# Fitting a minibinder to cyclic pyranopterin monophosphate synthase

The surface in question combines an exposed β-strand edge with a largely hydrophobic patch of helices, bordered by loops. It belongs to cyclic pyranopterin monophosphate synthase from Bacillota, an enzyme of molybdenum cofactor biosynthesis. Our 79-residue minibinder lays its fourth strand along that edge and its second helix across the patch.

Target sequence: MGLNHFDEDGKAVMVDVTEKSDTLRIAQAKGIIRVNCDVYEAIKRGTSAKGDVLAVAATAGIMAAKKTWELIPMCHQIPIGSCKVDFEKNDERREVTCTCIVRTAGKTGAEMEALTGVIVALLTIYDMCKSMDKFMEITGVELIKKTGGKSGDVINERCINV

Starting binder: GKYKIKEIDLESDGKLKIILEDEDGEKVMKVKVKAKKNDDGTITLNMNIPLGPNASELTLPILLKVLKIVLEFILDVIR

The predicted pose of the binder on its target:
Amino acid sequence: MGLNHFDEDGKAVMVDVTEKSDTLRIAQAKGIIRVNCDVYEAIKRGTSAKGDVLAVAATAGIMAAKKTWELIPMCHQIPIGSCKVDFEKNDERREVTCTCIVRTAGKTGAEMEALTGVIVALLTIYDMCKSMDKFMEITGVELIKKTGGKSGDVINERCINV
Amino acid sequence: GKYKIKEIDLESDGKLKIILEDEDGEKVMKVKVKAKKNDDGTITLNMNIPLGPNASELTLPILLKVLKIVLEFILDVIR
Repeated sequence: MGLNHFDEDGKAVMVDVTEKSDTLRIAQAKGIIRVNCDVYEAIKRGTSAKGDVLAVAATAGIMAAKKTWELIPMCHQIPIGSCKVDFEKNDERREVTCTCIVRTAGKTGAEMEALTGVIVALLTIYDMCKSMDKFMEITGVELIKKTGGKSGDVINERCINV
Repeated sequence: GKYKIKEIDLESDGKLKIILEDEDGEKVMKVKVKAKKNDDGTITLNMNIPLGPNASELTLPILLKVLKIVLEFILDVIR
């Protein structure tokens, strides 16, 4: 197995979290897919022959976030308490913004799970719509917020106040 | 169709570029990732995947292989 984390002898290792306490940890990621007019109208109207593209993408993103440890062997499996995938549409730019928020009470953060959720959701939109747009772009994939949750750390304004 | 990862390039600290090409040398997918762990513990991450005209023939296994490489790179940065 090709693993990315190796000690000085070239042996695969995971980060040791044995002595870490379980705490509330929240991670949020976002990303954007830019599409042409045909794809955007199909998403906006929900009339695609392939069903509701955003609903399928949200489901795919949630499933992928839960299985991140299968995709990335060096990631610890974490107890996901909640995973929410949402979309925001921008008519002017023909963009769909995906946000994934993952909450866990565990020994390590959920950054990779949030990122996986966003990226897989956006790739699902691409896969469902690729016959209608040859030049889609996934951009702006960012990790917005990470909290180590011993207190009421605040998710930034863009994620909560909308 | 047959697709190969043509290039995996760490161009500078915290950057990853992946290019997939078809048999004719046409780009079907490009992935650019920039990732940095900031002094305050936050993560700056930017990722672009511009898709070429032949990208509609990409299969899920190829996309997941590329995704695995990207996520492993990000994990190394945020550790």

All structures and binding outcomes here are computed, not measured. Each variant is built on the best design so far and compared with it, and changes always refer to binder residues.

## 1. S56A+R79Q

Q: Is S56A+R79Q worth synthesizing if my goal is tighter binding?

A: Likely so: it is predicted to bind better. At the binder's tip, Gln79 keeps arginine's hydrogen bond to target His5 and adds a backbone hydrogen bond with target Asn4, though packing against His5 and Val15 goes. In the first helix, Ala56 gives up serine's hydrogen bonds to target Lys130 and Lys134. The smaller, neutral glutamine may suit the target's N-terminal loop, but neither change is tested alone. Both carry forward.

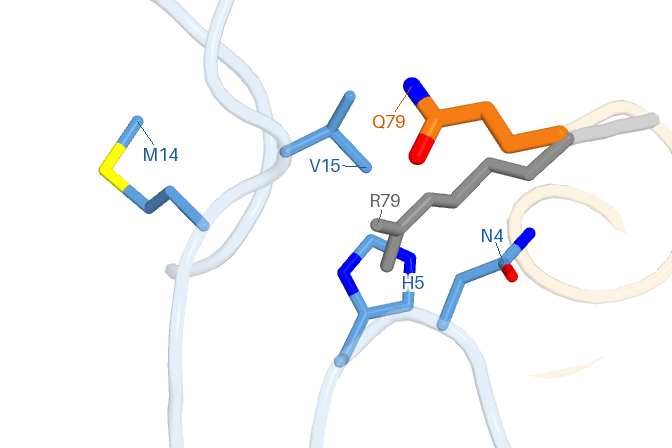
R79Q near target Asn4, His5 and Val15, with the old side chain gray, the new one orange and target residues blue. Here and below, any dashes link polar atoms that lie close in one sampled model; the text follows the consensus of the predictions, so the two can differ.

## 2. L67F+Q79P

Q: Does L67F+Q79P strengthen binding?

A: No, predicted binding gets far weaker, and no reliable bound structure emerges. Binder Leu67, in the second helix, had rested against target Ile119, where a rigid ring might not fit. Proline at 79 also lacks the groups glutamine offers for hydrogen bonding. Either could be responsible.

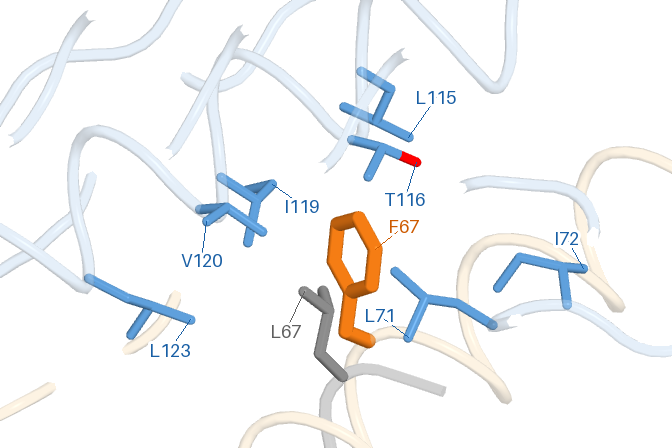
L67F among target Leu71, Ile119 and Leu123.

## 3. L51F+G52F

Q: Does L51F+G52F make a better or a worse binder?

A: A better one, by prediction. In the loop after the pairing strand, binder Phe51 keeps leucine's contact with target Tyr126 and its backbone bond to Met136, and now reaches Ile138. Binder Met47 also gains a backbone bond to target Val141. Phe52 only grazes target Lys134, so the likelier explanation is that Phe51 fills hydrophobic space and steadies the strand. Both changes are kept.

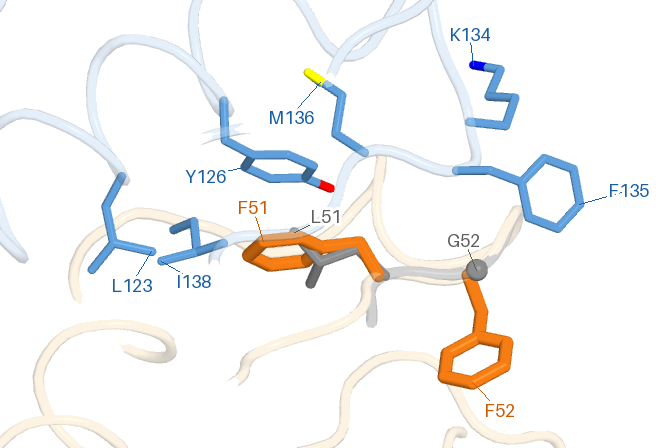
L51F+G52F beside target Tyr126, Lys134, Met136 and Ile138.

## 4. I49V+E72L

Q: Where does I49V+E72L belong: stronger binder, weaker binder or no change?

A: Weaker, in the model. On the strand, binder Val49 retains isoleucine's packing and backbone bond with target Ile138. On the helix, Leu72 settles against target Ile72, which glutamate only brushed. These contacts do not explain the decline, although binder Met47 loses its bond to target Val141 and binder Ile78 its contact with Met112.

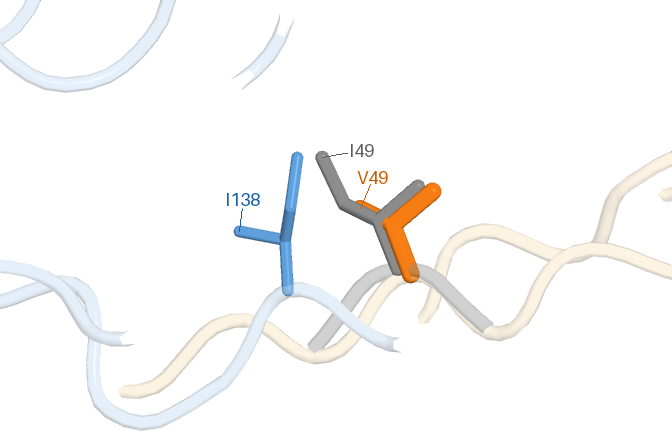
I49V next to target Ile138.

## 5. L60M+E72T+D76R

Q: Is L60M+E72T+D76R beneficial, detrimental or neutral?

A: Beneficial for predicted binding. All three changes lie in the second helix. Binder Leu60 had no consistent partner, whereas the longer, flexible Met60 reaches target Leu123 and Asp127. Thr72 stays peripheral, and Arg76 gives up aspartate's hydrogen bond to target His5. Methionine's reach is a plausible cause, though the pair of other changes also makes the helix more positive. This becomes the best design so far.

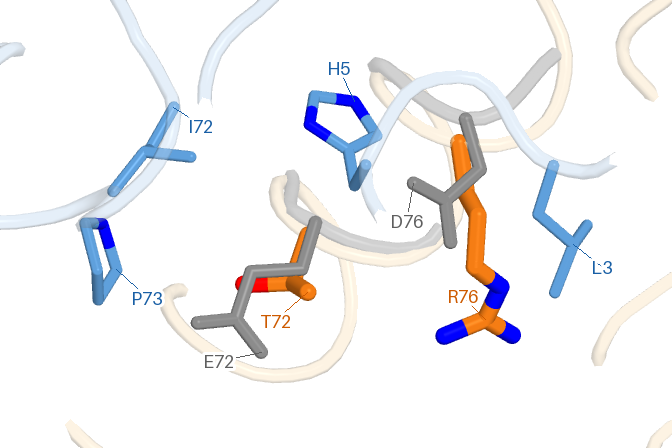
D76R and E72T near target His5, Ile72 and Pro73.

## 6. L45A+P50K

Q: With L45A+P50K, would the binder hold on more firmly?

A: No, the expected grip is about as before. Binder Ala45 loses leucine's packing against target Leu115, Val141 and Glu142 but forms a backbone bond with Leu143. Further along the strand, Lys50 drops proline's contact with target Glu137, and binder Met47 and Asn48 lose bonds to target Gly140 and Thr139. The new backbone bond may partly compensate. Neither change is kept.

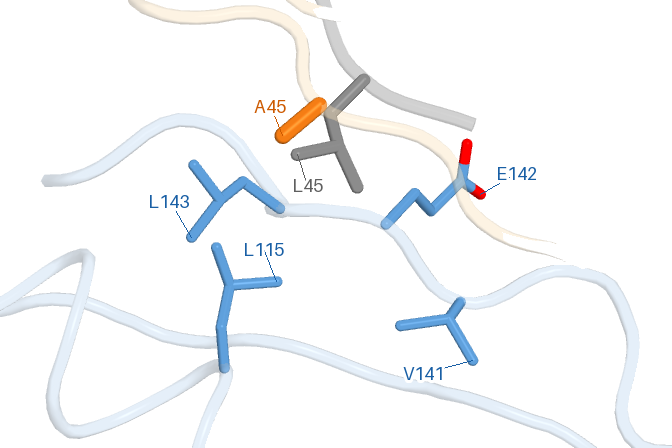
L45A facing target Leu115, Val141, Glu142 and Leu143.

## 7. P50K+P53E+V77N

Q: Is P50K+P53E+V77N worth making for tighter binding?

A: Probably not; predicted binding looks unchanged. Binder Lys50 again finds no lasting partner, despite the opposite charge of target Glu137. Glu53, in the first helix, leans on target Phe135 as proline did, and position 77 makes no regular contact as valine or asparagine. These sites seem tolerant, and the best design so far stands.

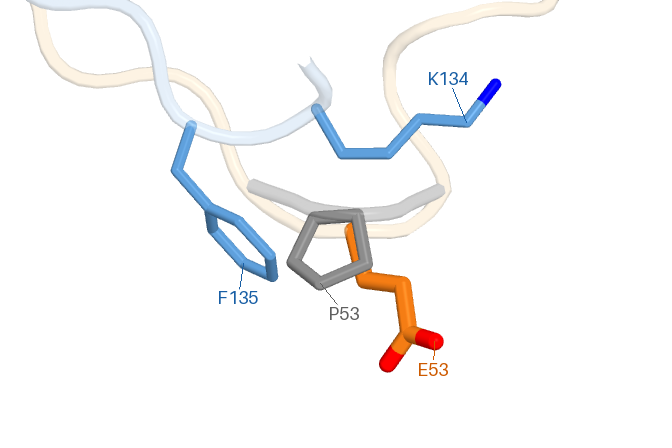
P53E beside target Lys134 and Phe135.

## 8. T42S+K68R

Q: Does T42S+K68R tighten the interaction?

A: No, computed binding stays about the same. Binder Ser42, a methyl group smaller, loses the strand's contact with target Lys145. On the helix, Arg68 still lies against target Leu71 but leaves Pro73. The lost contacts appear to matter little, and these conservative changes are set aside.

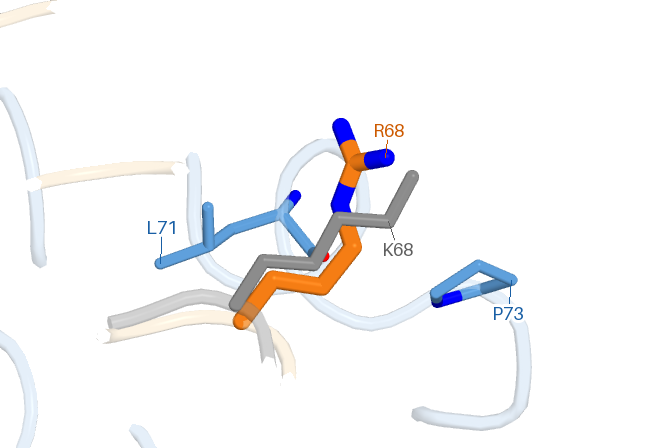
K68R near target Leu71 and Pro73.

## 9. T42S+L67A

Q: Is the binder better or worse with T42S+L67A?

A: Neither; it is predicted to stay comparable, so it is not adopted. Ser42 again lets go of target Lys145. Binder Leu67 had packed against target Leu71 and Ile119, while alanine only skims Ile119 and Leu123. The binder's own Leu71 picks up target Leu115, perhaps offsetting this. Position 67 may accept less bulk more readily than more.

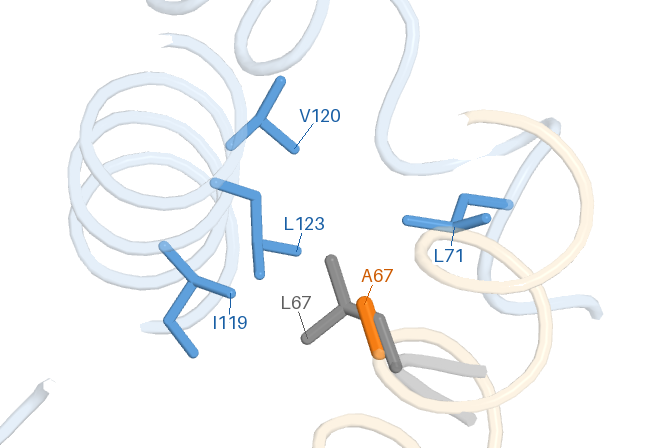
L67A opposite target Leu71, Ile119 and Leu123.

## 10. L45M+F51T+K68W

Q: Which bin fits L45M+F51T+K68W: stronger, weaker or no change?

A: Far weaker, as modelled. Binder Thr51 still touches target Tyr126 and bonds to the backbone of Lys134, but loses the Ile138 packing and the backbone bond to Met136. Met45 retains only target Val141, and the strand's bonds to Val141 and Thr139 disappear. Trp68 adds a hydrogen bond to target Leu71's backbone. A small polar residue at 51 plausibly loosens the strand, though the blame cannot be separated.

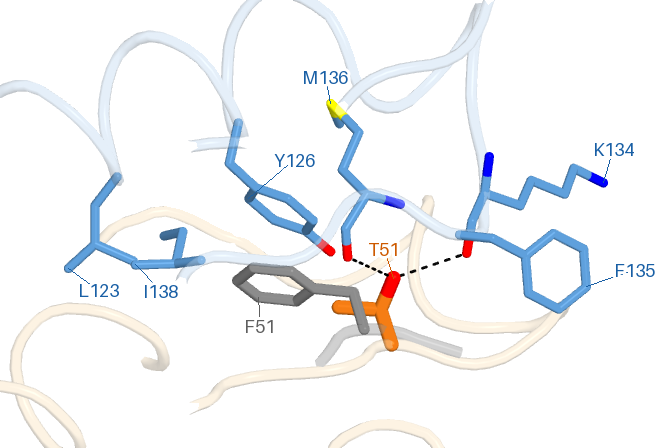
F51T among target Tyr126, Lys134, Met136 and Ile138.

## 11. L71V+I78L

Q: Which label suits L71V+I78L: beneficial, detrimental or neutral?

A: Detrimental to predicted binding. Binder Leu71 sits on the second helix against target Ile72, Met112 and Thr116, and the shorter valine no longer reaches Thr116. Position 78 only brushes target Met112 either way, while binder Gln79 loses its bond to target His5. Valine probably underfills the site, and it is also a poorer helix former.

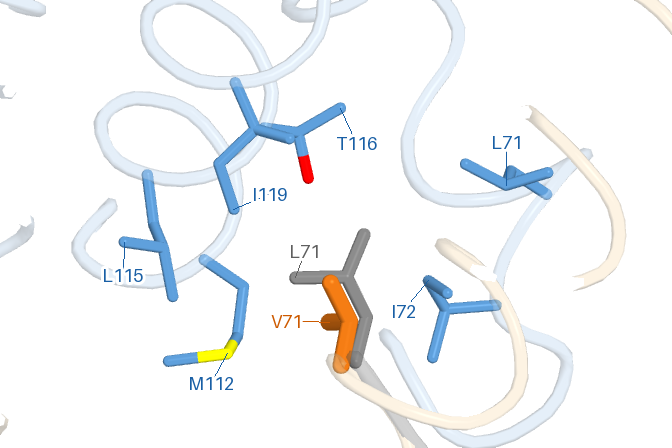
L71V facing target Ile72, Met112 and Thr116.

## 12. L45R+L71H

Q: Would L45R+L71H give a firmer hold?

A: No, the predicted hold is far weaker, and the model cannot place the binder with confidence. Both binder leucines had covered hydrophobic surface, Leu45 at target Leu115 and Val141, and Leu71 at target Ile72 and Met112. Burying a charge or a polar ring there is probably costly.

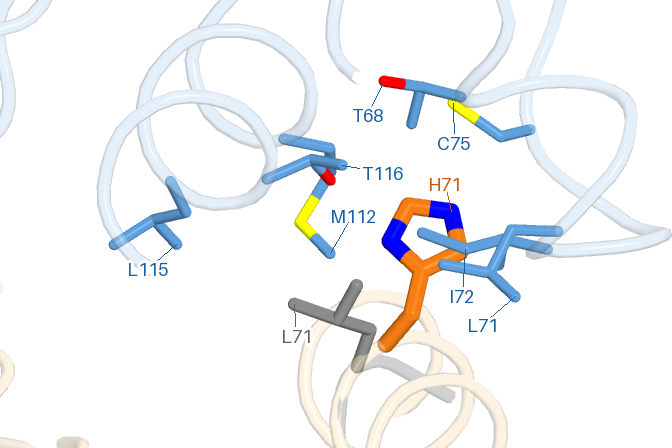
L71H laid onto the earlier design's pose, near target Ile72, Met112 and Thr116.

## 13. I49D+L58E

Q: Should I synthesize I49D+L58E to get tighter binding?

A: No, it is predicted to bind far worse, with no dependable complex to inspect. Binder Ile49 had paired with and packed against target Ile138, and the backbone of loop residue Leu58 had bonded to target Lys130. Aspartate suits neither a strand nor a hydrophobic neighbor, making it the likelier culprit, but Glu58 may contribute.

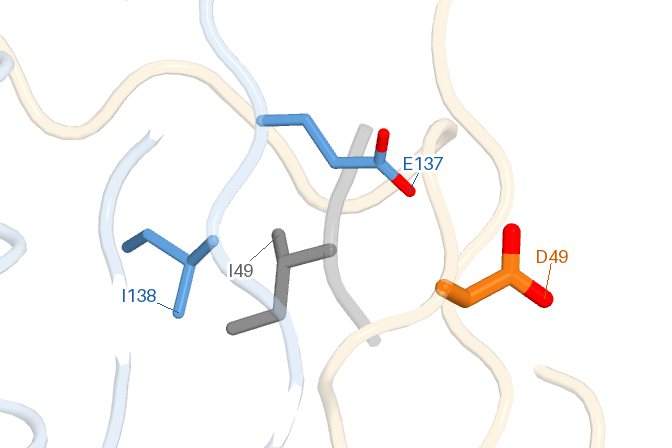
I49D laid onto the earlier design's pose, beside target Glu137 and Ile138.

## 14. L45R+F52Y

Q: Does L45R+F52Y strengthen binding?

A: No, it becomes far weaker in the prediction. Binder Arg45 abandons target Leu115, Val141 and Glu142 for Leu143, and binder Met47 loses its bond to target Val141. Tyr52 grazes target Lys134 just as phenylalanine did, which points to arginine. Since alanine was tolerated at 45, the trouble is probably the long, charged side chain more than the missing leucine.

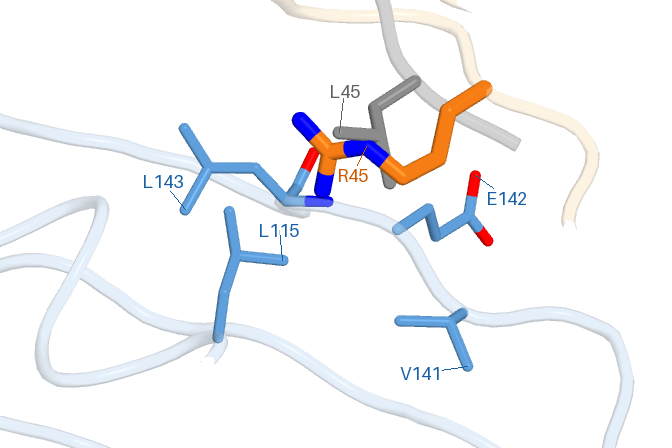
L45R near target Leu115, Val141, Glu142 and Leu143.

## 15. F51L+Q79R

Q: Does F51L+Q79R leave us with a better or a worse binder?

A: A worse one, computationally. Both positions revert to their starting residues. Binder Leu51 keeps target Tyr126 but loses Ile138 and the backbone bond to Met136. Arg79 exchanges target Asn4 and His5 for a salt bridge with Glu111 and a bond to Gly109's backbone. The result fits the earlier gains without saying which position matters more.

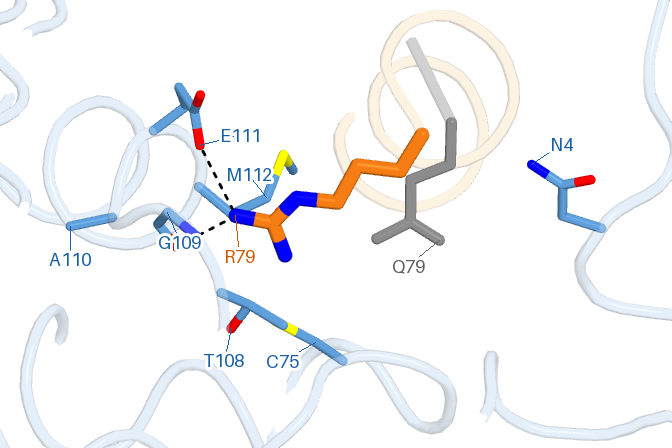
Q79R near target Asn4, Gly109 and Glu111.

## 16. M60Y+L71Y

Q: How does M60Y+L71Y sort: stronger, weaker or no change?

A: Far weaker, by prediction. Binder Tyr71 hydrogen-bonds to target Thr116 and extends its packing to target Leu71, Leu115 and Ile119, but the binder shifts. Tyr60 loses methionine's hold on target Leu123 and Asp127, and binder Leu63 leaves target Leu123 and Tyr126. An oversized ring at 71 may pry the helix's other end away, though Tyr60 could also be at fault.

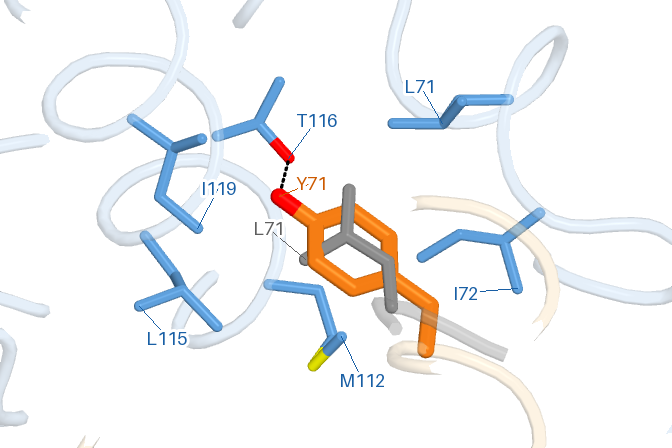
L71Y among target Leu71, Ile72, Met112, Leu115, Thr116 and Ile119.

## 17. K68W+T72L

Q: Is K68W+T72L beneficial, detrimental or neutral?

A: Detrimental, as computed. Binder Trp68 keeps target Pro73 and trades packing on target Leu71 for a bond to its backbone, while Leu72 packs against target Ile72. Meanwhile, binder Leu67 loses target Leu71, and Gln79 its bond to target His5. Each change has appeared in another weaker variant, suggesting that hydrophobic bulk here unsettles the helix.

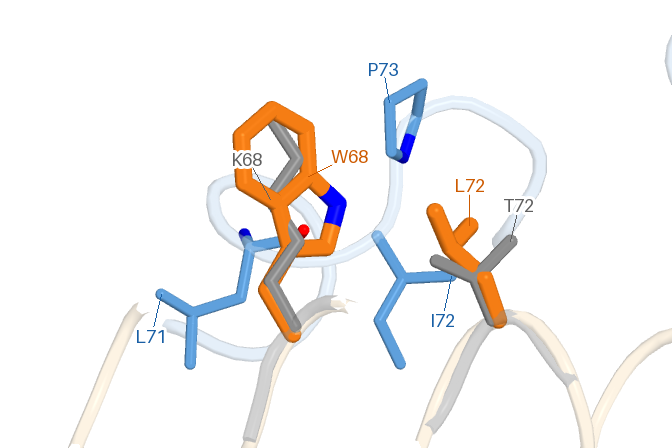
K68W+T72L beside target Leu71, Ile72 and Pro73.

## What this target wants

The best design overall is variant 5, carrying L51F+G52F+S56A+L60M+E72T+D76R+R79Q. It is predicted to bind far better than the starting design, with a confidently modelled interface.

Final binder: GKYKIKEIDLESDGKLKIILEDEDGEKVMKVKVKAKKNDDGTITLNMNIPFFPNAAELTMPILLKVLKIVLTFILRVIQ

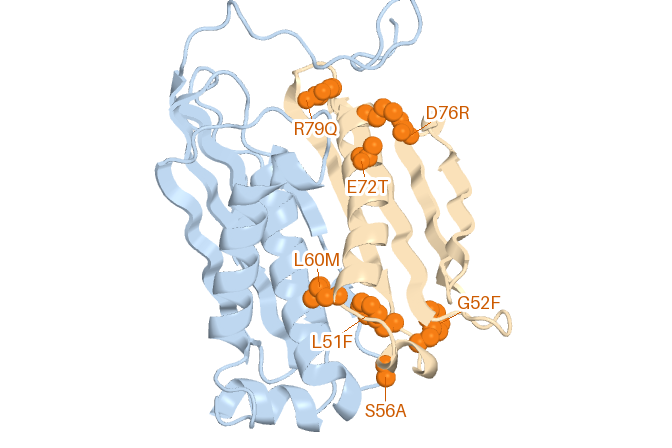
The final complex, with the target pale blue, the binder pale orange and side chains that differ from the start as orange spheres.

The predictions favor a strand that pairs with the target's edge, with binder Met47, Ile49 and Phe51 making backbone bonds along target Met136 to Val141. They favor hydrophobic side chains there too: leucine at 45 (alanine is tolerated), isoleucine at 49, and phenylalanine at 51 to span target Tyr126 and Ile138.

On the helix, they favor methionine at 60 reaching target Leu123, and a leucine-sized residue at 71 against target Ile72, Met112 and Thr116. Binder Leu63, Leu67 and Leu75 complete that face, and Gln79 offers neutral hydrogen bonding to target Asn4 and His5. Binder positions 42, 50, 53 and 77 look forgiving.

The designs predicted to bind worse suggest avoiding charge at 45 and 49, a smaller residue at 51, rings at 67 and 71, valine at 71, and large hydrophobic groups at 68 and 72. Because changes always came in groups, each of these preferences remains an inference.